Mutations at the interface between a nanobody and the endoribonuclease YbeY

The target was YbeY, a gammaproteobacterial endoribonuclease that takes part in ribosomal RNA maturation. The binder was a nanobody of 120 residues, numbered here simply by position along the chain. The structures and binding effects described below were all computed, not measured in a laboratory, and whether any of these designs really binds is unknown.

Target sequence: MTITIDLQIATDQSVPAAAQFQQWAEAALAELDEDAELTIRLVDTAESAELNEDYRGKSGPTNVLSFPFESPVPMTPVLLGDLVICSQVVLDEANTQGKAAEDHWAHMVVHGCLHLLGYDHLQDDEAEHMEALEISILQKLKINNPYIEQGPVK

Starting nanobody: QVQLQESGGGSVQAGGSLRLSCVASGSISRLVQVDWYRQAPGKQRELVAGIGKFRPPYYGDFVKGRFTISRDNAKNTVYLQMDSLKPEDTAVYYCAANGDPDSDDDEDYWGHGTQVTVSS

Here is the predicted structure of the unmutated complex.
Amino acid sequence: MTITIDLQIATDQSVPAAAQFQQWAEAALAELDEDAELTIRLVDTAESAELNEDYRGKSGPTNVLSFPFESPVPMTPVLLGDLVICSQVVLDEANTQGKAAEDHWAHMVVHGCLHLLGYDHLQDDEAEHMEALEISILQKLKINNPYIEQGPVK
Amino acid sequence: QVQLQESGGGSVQAGGSLRLSCVASGSISRLVQVDWYRQAPGKQRELVAGIGKFRPPYYGDFVKGRFTISRDNAKNTVYLQMDSLKPEDTAVYYCAANGDPDSDDDEDYWGHGTQVTVSS
């Protein structure tokens, strides 16, 4: 099983290395038994806000938008879809929540990948089950549970 | 709801060309992915070509090099230019779309199909 990422850097901000995105996506997609492809596009707040309004009807930038693709026919490699991640929102949230920036980046990639797999639609109506998967995947990446640690780290 | 309408099918001699059109209700620019599929009698449906908002055009191995997919957002249309047609390209051609990132629905949006017949 090979995961191929089309990483598109559309922001001037510092972002994680391509190898980190590969590691995070491979961890999230470990259950796949086929070769797969996805796009990860890293954007500034202007592009994020435009997409968030156009596709979700919400104003302002957001951390990650997921655009799943599900082929009605067999494909090799499997095309999972696209993630659009706003670097500034990720950094702002990491600061506000007291998280290491790289840990929050990893969480956003894992979260987006689970959406591309359709977990909210195929397995469960409740966000709690998706959060449990995220926690499990992030633990394998040596990242603490993102849903419990809200206090400041000294 | 998105509705799709194909046109441009017909009969042509081997080696000929056709251009298929897929017109969407609403704005085609809101569709994340638009694909062409085909199905011949007694065969499974197969990917011909696809075009996405972010990723480059994608083609099935058997049609690569002969067909070109393109998008014209001003005309709300996706085109499939089919050149060097062969009798084995005879099929019903469908366009399909996947567009709403927040949709709870796993269903693709499909057109009704347009017949392409290539005679030797």

In the starting model, the nanobody's three CDR loops and part of its framework faced the target. Phe54 of CDR2 reached deepest, lying among the target's Arg41, Leu51, Phe67, Asp82 and Val84, while its backbone hydrogen-bonded to Gln8. In CDR1, Val32 rested against the target's Phe67, and Gln33 and Asp35 against its Phe69. In CDR3, Pro101 sat by the target's Tyr55 and Phe67, and Asp102 formed a salt bridge with its Arg56. Along one edge, the binder's framework residues Tyr37, Arg45, Leu47 and Trp110 covered a target loop containing Pro72, Val73 and Met75. The surface to be matched was therefore largely nonpolar, with charged groups around it.

The first candidate carried Ser29Glu, in CDR1. Ser29 had met the target only through its backbone, which hydrogen-bonded to Tyr55. Relative to the parent sequence, Ser29Glu seemed to favor predicted complex formation with the target, and it was carried forward. The contacts do not explain the gain: Glu29 only grazed Tyr55, and the binder's Asp102 lost its salt bridge with the target's Arg56.

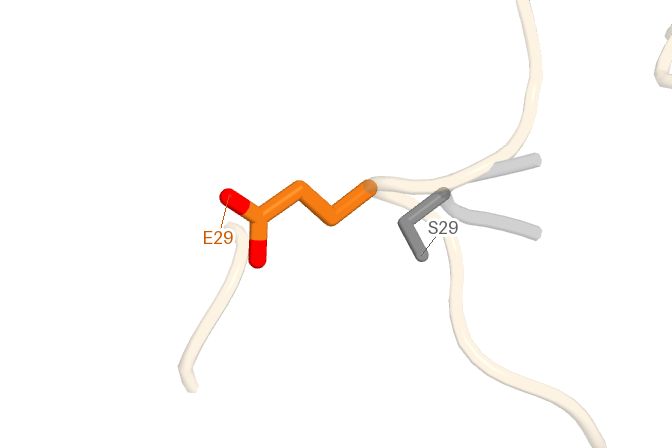
Close-up of Ser29Glu, with the old side chain in gray and the new one in orange; no target residue (blue) is close enough to be drawn. Dashes in these pictures mark polar contacts in a single prediction; the text follows the consensus of the predictions, so the two can differ.

The next candidate was Pro57Thr, in CDR2. Pro57 had no steady contact with the target. The predicted affinity of the Pro57Thr variant, set against the parent sequence, came out far behind, and the parent was kept. The model did not settle on a reliable arrangement for the complex, so there were no new contacts to interpret, and the old ones offer no explanation either.

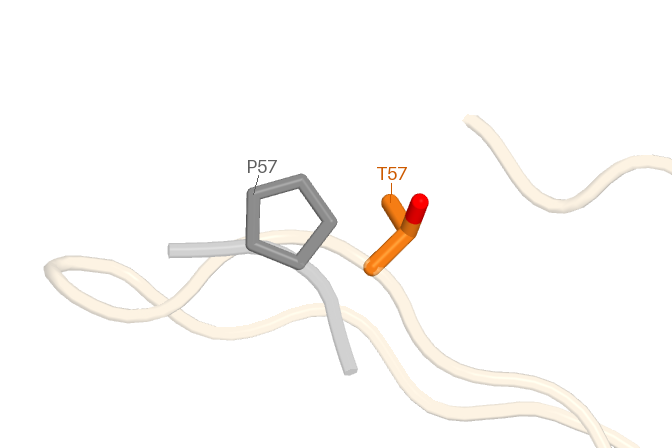
Close-up of Pro57Thr; no target residue is close enough to be drawn.

Two CDR1 mutations followed together, Arg30Lys and Val32Leu. In the parent, the backbone of Arg30 hydrogen-bonded to the target's Tyr55, and Val32 lay against Tyr55 and Phe67. In the presence of Arg30Lys and Val32Leu, predicted binding appeared enhanced, and both were carried forward. Lys30 kept the backbone hydrogen bond, Leu32 kept both neighbors, and the binder's Arg45 regained contact with the target's Val73. Leucine's larger nonpolar side chain may have filled the space beside Tyr55 and Phe67 better, but the pair was not separated, so neither mutation can claim the gain.

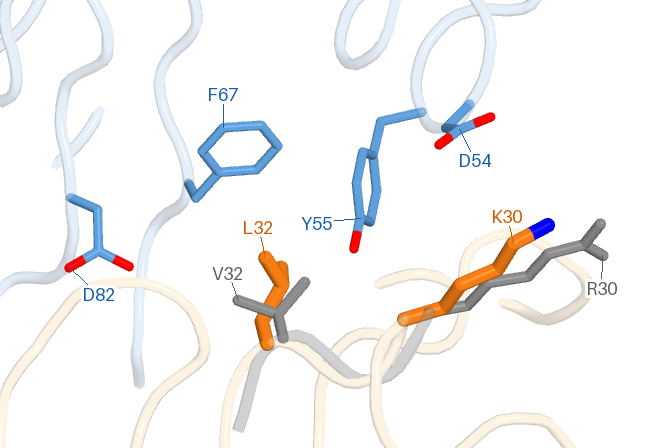
Close-up of Arg30Lys and Val32Leu, with the target's Asp54, Tyr55, Phe67 and Asp82.

Gly52Ser came next, in CDR2. Gly52 had no steady contact with the target. Gly52Ser was predicted to be unfavorable for binding, and the parent sequence stood. Ser52 made no steady contact either, so the cost did not come from a visible change at the interface. One possibility is that the loop had little room for a side chain at this position.

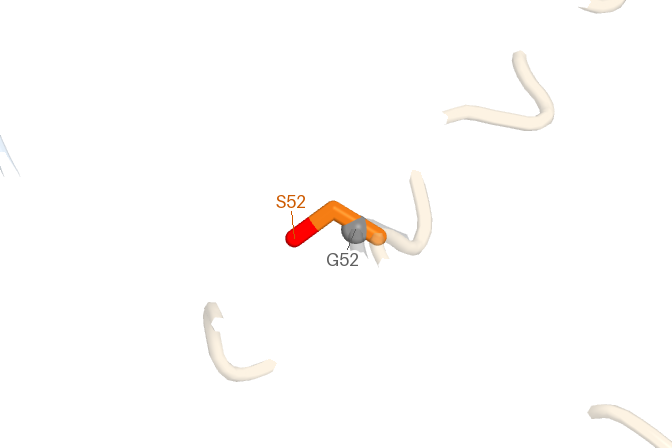
Close-up of Gly52Ser; no target residue is close enough to be drawn.

Another CDR2 candidate combined Lys53Tyr with Arg55His. Lys53 had rested against the target's Tyr55, while Arg55 lay along Leu79 and formed a salt bridge with Asp82. In terms of predicted binding, the pair was a large step backward from the parent sequence, and neither mutation was kept. The complex was not modelled reliably, so no new contacts can be described. Histidine is shorter than arginine and often uncharged, which would probably weaken the pairing with Asp82, though the part played by Lys53Tyr remains unknown.

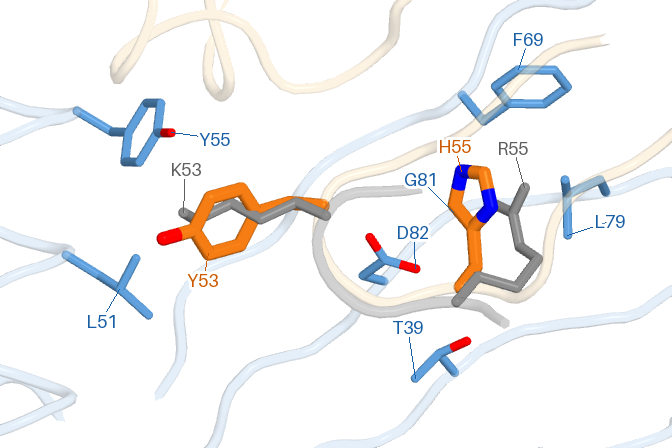
Close-up of Lys53Tyr and Arg55His, with the target's Thr39, Leu51, Tyr55, Phe69, Leu79, Gly81 and Asp82.

In CDR3, Asn98Met and Pro101Leu were tried together. Asn98 had only brushed the target's Pro68, while Pro101 rested against Tyr55. Relative to the parent sequence, the pair seemed to disfavor predicted complex formation, and it was dropped. Met98 gained contact with the target's Phe69, but Leu101 left Tyr55 for Pro68. Leucine also lacks proline's rigidity, which may have helped hold the loop in shape. The pairing leaves open which mutation did the harm.

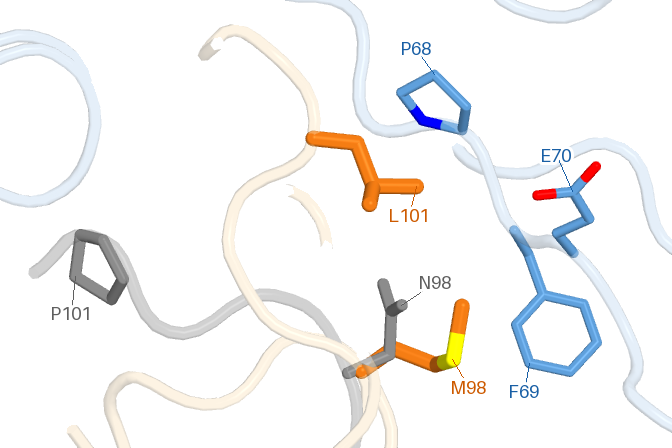
Close-up of Asn98Met and Pro101Leu, with the old binder laid onto the new pose and the target's Pro68, Phe69 and Glu70 shown.

The following candidate returned to CDR2 with Arg55Glu and Tyr58Val. Arg55 had its salt bridge with the target's Asp82 and its contact with Leu79, which Tyr58 also touched. The predicted affinity of this double variant, set against the parent sequence, came out behind, and the parent was kept. The binder took up a different pose, in which Glu55 hydrogen-bonded to the target's Thr45 and Val58 came only lightly near Ser59. Reversing the charge at position 55 would replace attraction to Asp82 with repulsion, a plausible cause of the shift, although Tyr58Val may have contributed.

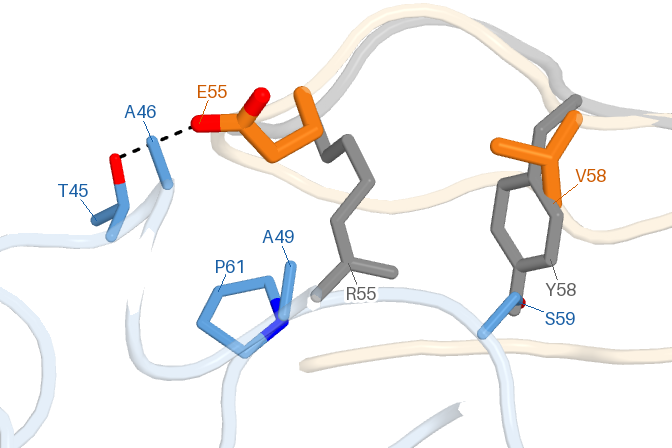
Close-up of Arg55Glu and Tyr58Val, with the old binder laid onto the new pose and the target's Thr45, Ala46, Ala49, Ser59 and Pro61 shown.

Leu32Met and Tyr58Asn were then combined. Leu32 had lain against the target's Tyr55 and Phe67, and Tyr58 against its Leu79. In the presence of both mutations, predicted binding appeared about unaffected, and the parent sequence was retained. Met32 kept both of leucine's neighbors, as a nonpolar side chain of similar size might. Asn58, however, made only faint contact with the target's Met75, the binder's Phe54 moved off Phe67, and Arg55 lost its salt bridge with Asp82. The contacts do not show why these losses carried no net cost.

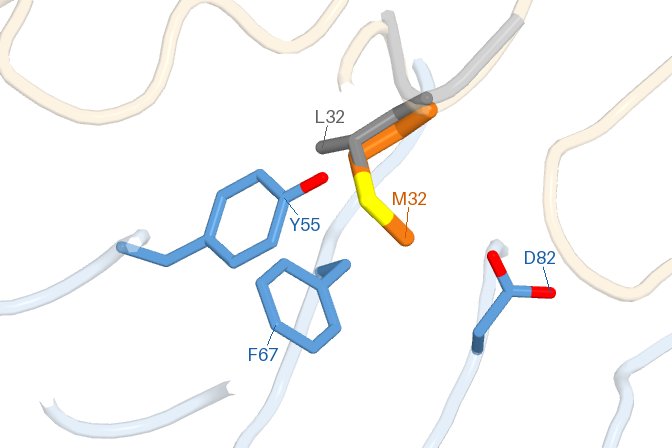
Close-up of Leu32Met, with the target's Tyr55, Phe67 and Asp82.

Pro57Thr was tried again, now in a parent that also carried Lys30 and Leu32. Pro57 still had no steady contact with the target. This time Pro57Thr was predicted to be roughly neutral for binding, and it was not carried forward. Thr57 made no steady contact either. The same mutation had looked severely damaging before, so its predicted effect depended on the surrounding sequence, or else one of the two predictions was unreliable.

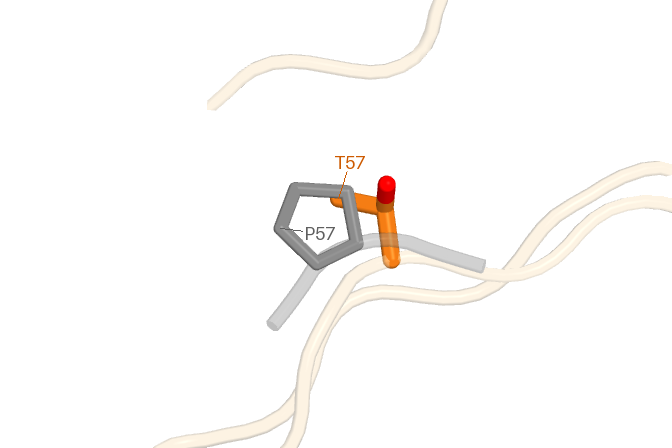
Close-up of Pro57Thr in the later parent sequence; no target residue is close enough to be drawn.

Asn98Tyr tested position 98 alone. Asn98 still made only slight contact with the target's Pro68. In terms of predicted binding, Asn98Tyr was an improvement over the parent sequence, and it was carried forward. Tyr98 now lay against the target's Phe69, and the likely reason is that its aromatic ring offered that residue a broad nonpolar surface which asparagine lacked.

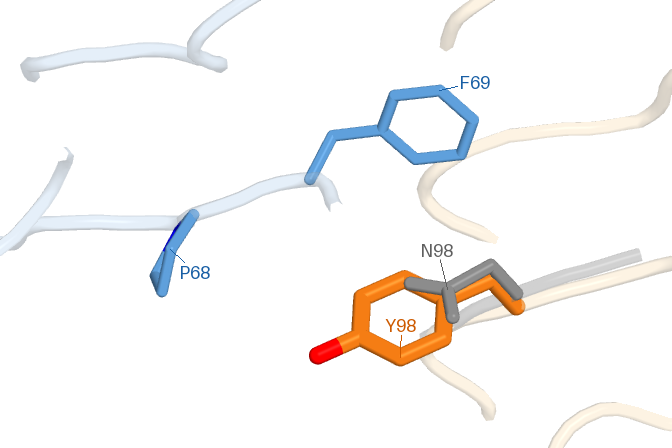
Close-up of Asn98Tyr, with the target's Pro68 and Phe69.

Asp102Tyr, also in CDR3, came next. Since the arrival of Glu29, Asp102 had held no steady contact with the target. Relative to the parent sequence, Asp102Tyr seemed to disfavor predicted complex formation strongly, and it was rejected. Tyr102 made no steady contact either, so the interface does not explain the size of the loss.

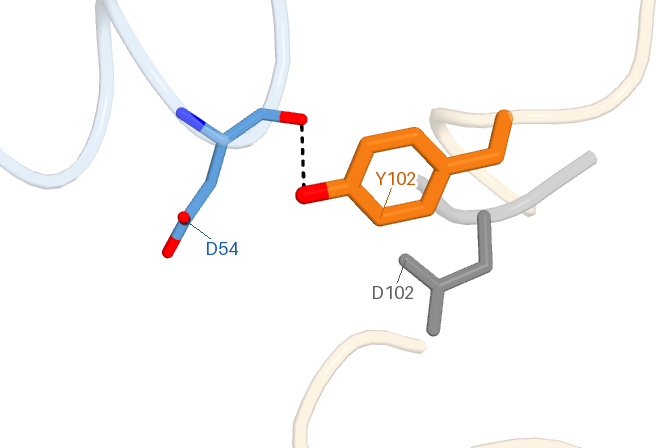
Close-up of Asp102Tyr, with the target's Asp54.

The next candidate joined Lys30Leu in CDR1 to Phe54Tyr in CDR2. Lys30 held the target's Tyr55 through a backbone hydrogen bond, and Phe54 still filled its deep site among Arg41, Leu51, Phe67, Asp82 and Val84. The predicted affinity of the double variant, set against the parent sequence, came out far behind, and neither mutation was kept. Once more the model gave no dependable arrangement. Tyrosine would bring a polar hydroxyl into a site that phenylalanine had filled without one, which may have been costly, but the effect of Lys30Leu cannot be separated.

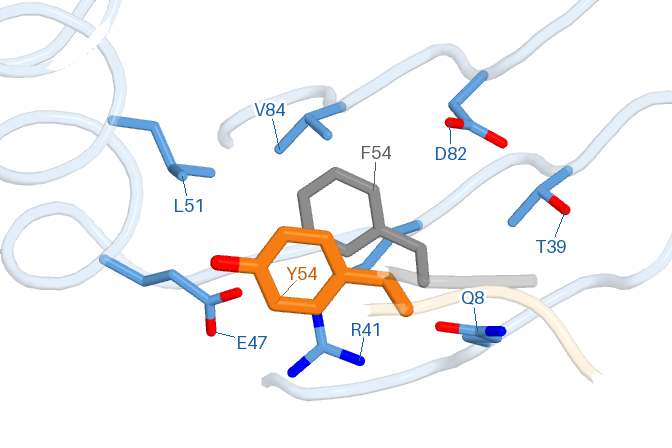
Close-up of Phe54Tyr, with the variant laid onto the earlier design's pose and the target's Gln8, Thr39, Arg41, Glu47, Leu51, Asp82 and Val84 shown.

Position 54 was changed again in a candidate that combined Asp35Ala with Phe54Ile. Asp35, in CDR1, by now only skimmed the target's Phe69, while Phe54 kept its full set of contacts. In the presence of both mutations, predicted binding appeared enhanced, and both were carried forward. Ala35 made no steady contact. Ile54 kept the backbone hydrogen bond to Gln8 but lost Leu51 and Val84, while the side chain of Tyr98 gained a hydrogen bond to the backbone of the target's Pro68. Removing a charge from beside nonpolar Phe69 may have helped, but this candidate alone could not separate the two changes.

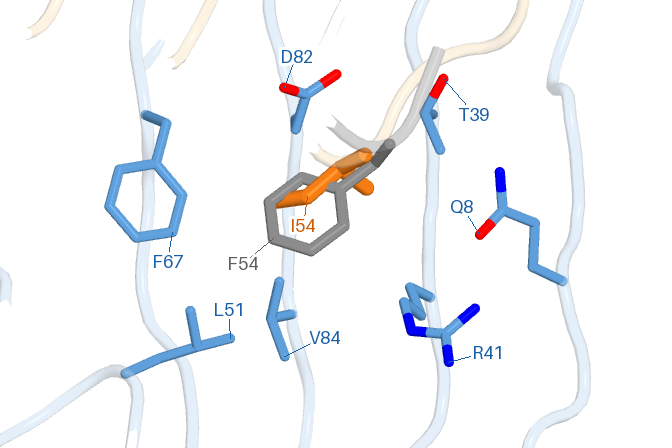
Close-up of Phe54Ile, with the target's Gln8, Thr39, Arg41, Leu51, Phe67, Asp82 and Val84.

Ile54Phe then restored phenylalanine at position 54 while leaving Ala35 in place. Ile54 had touched the target's Arg41, Phe67 and Asp82. Ile54Phe was predicted to be favorable for binding, and it was carried forward. Phe54 recovered Leu51 and Val84, and its larger aromatic side chain probably filled the site more completely. Since phenylalanine was preferred here, the previous gain more likely came from Asp35Ala than from Phe54Ile.

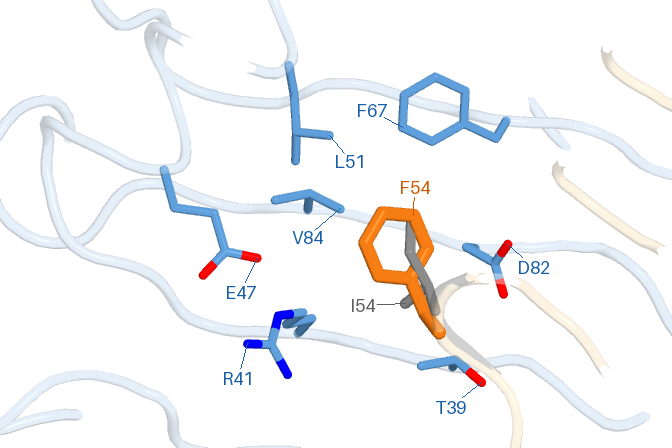
Close-up of Ile54Phe, with the target's Thr39, Arg41, Glu47, Leu51, Phe67, Asp82 and Val84.

Leu32Val and Tyr58Trp were tried as a pair. Leu32 had rested against the target's Tyr55 and Phe67, and Tyr58 against its Met75 and Leu79. In terms of predicted binding, the pair was a large step backward from the parent sequence, and it was discarded. Val32 lost Tyr55 and Trp58 lost Met75. Tryptophan's greater bulk may have suited the space poorly, although the two effects cannot be told apart.

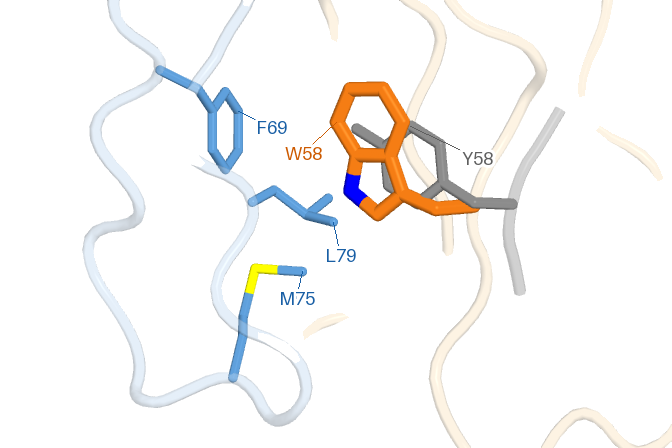
Close-up of Tyr58Trp, with the target's Phe69, Met75 and Leu79.

Pro101Ile tested position 101 by itself. Pro101 had lain against the target's Tyr55. Relative to the parent sequence, Pro101Ile seemed to disfavor predicted complex formation, and proline was kept. Ile101 still met Tyr55, so a lost contact was not the cause. As with leucine earlier, the missing rigidity of proline is a possible reason.

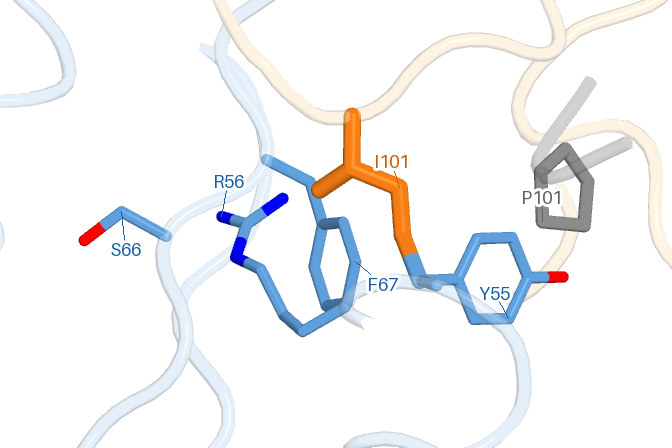
Close-up of Pro101Ile, with the old binder laid onto the new pose and the target's Tyr55, Arg56, Ser66 and Phe67 shown.

Tyr58Asp tested position 58 alone. Tyr58 had covered the target's Met75 and Leu79. The predicted affinity of the Tyr58Asp variant, set against the parent sequence, came out behind, and tyrosine was kept. Asp58 only grazed Met75, and the binder's Arg55 lost a salt bridge with the target's Glu37. A small, charged side chain was probably a poor match for two nonpolar neighbors.

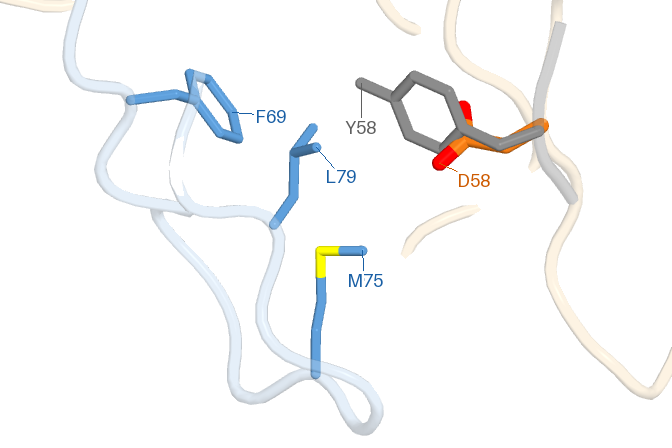
Close-up of Tyr58Asp, with the target's Phe69, Met75 and Leu79.

The best design overall was therefore the one reached with Ile54Phe. It differed from the starting nanobody by Ser29Glu, Arg30Lys, Val32Leu, Asp35Ala and Asn98Tyr, and it was predicted to bind far better than the start.

Final nanobody: QVQLQESGGGSVQAGGSLRLSCVASGSIEKLLQVAWYRQAPGKQRELVAGIGKFRPPYYGDFVKGRFTISRDNAKNTVYLQMDSLKPEDTAVYYCAAYGDPDSDDDEDYWGHGTQVTVSS

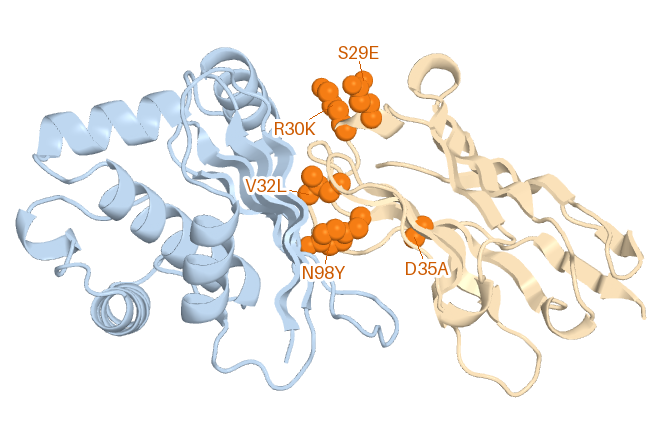
The whole final complex, with the target in pale blue, the binder in pale orange and the side chains that differ from the start as orange spheres.

Taken together, the predictions favored a binder that matched the target's nonpolar patches with well-fitted side chains and met its acidic groups with a positive charge. Position 54 was central. It wanted phenylalanine, which isoleucine replaced only in part, while tyrosine failed in a pair. Position 32 favored leucine, with methionine apparently tolerated, against Tyr55 and Phe67. Position 98 favored tyrosine against Phe69, and position 58 favored tyrosine over aspartate against Met75 and Leu79. Valine and tryptophan at 58 also did poorly, but only in pairs, and asparagine passed without loss in another.

Arginine at position 55 suited the acidic Glu37 and Asp82, and both replacements did badly, though always alongside a second mutation. Alanine probably served better than aspartate at position 35, beside Phe69. Proline at 101, glycine at 52 and aspartate at 102 were best left alone, even where contacts did not show why. Glutamate at 29 helped for equally unclear reasons, and threonine at 57 gave conflicting results. The framework residues Tyr37, Arg45, Leu47 and Trp110 were never varied, so their value rests on their modelled contacts with Pro72, Val73 and Met75. The main things to avoid were a negative charge facing Asp82 or the Met75 and Leu79 patch, an underfilled site at position 54, and the assumption that a new contact must mean a better binder.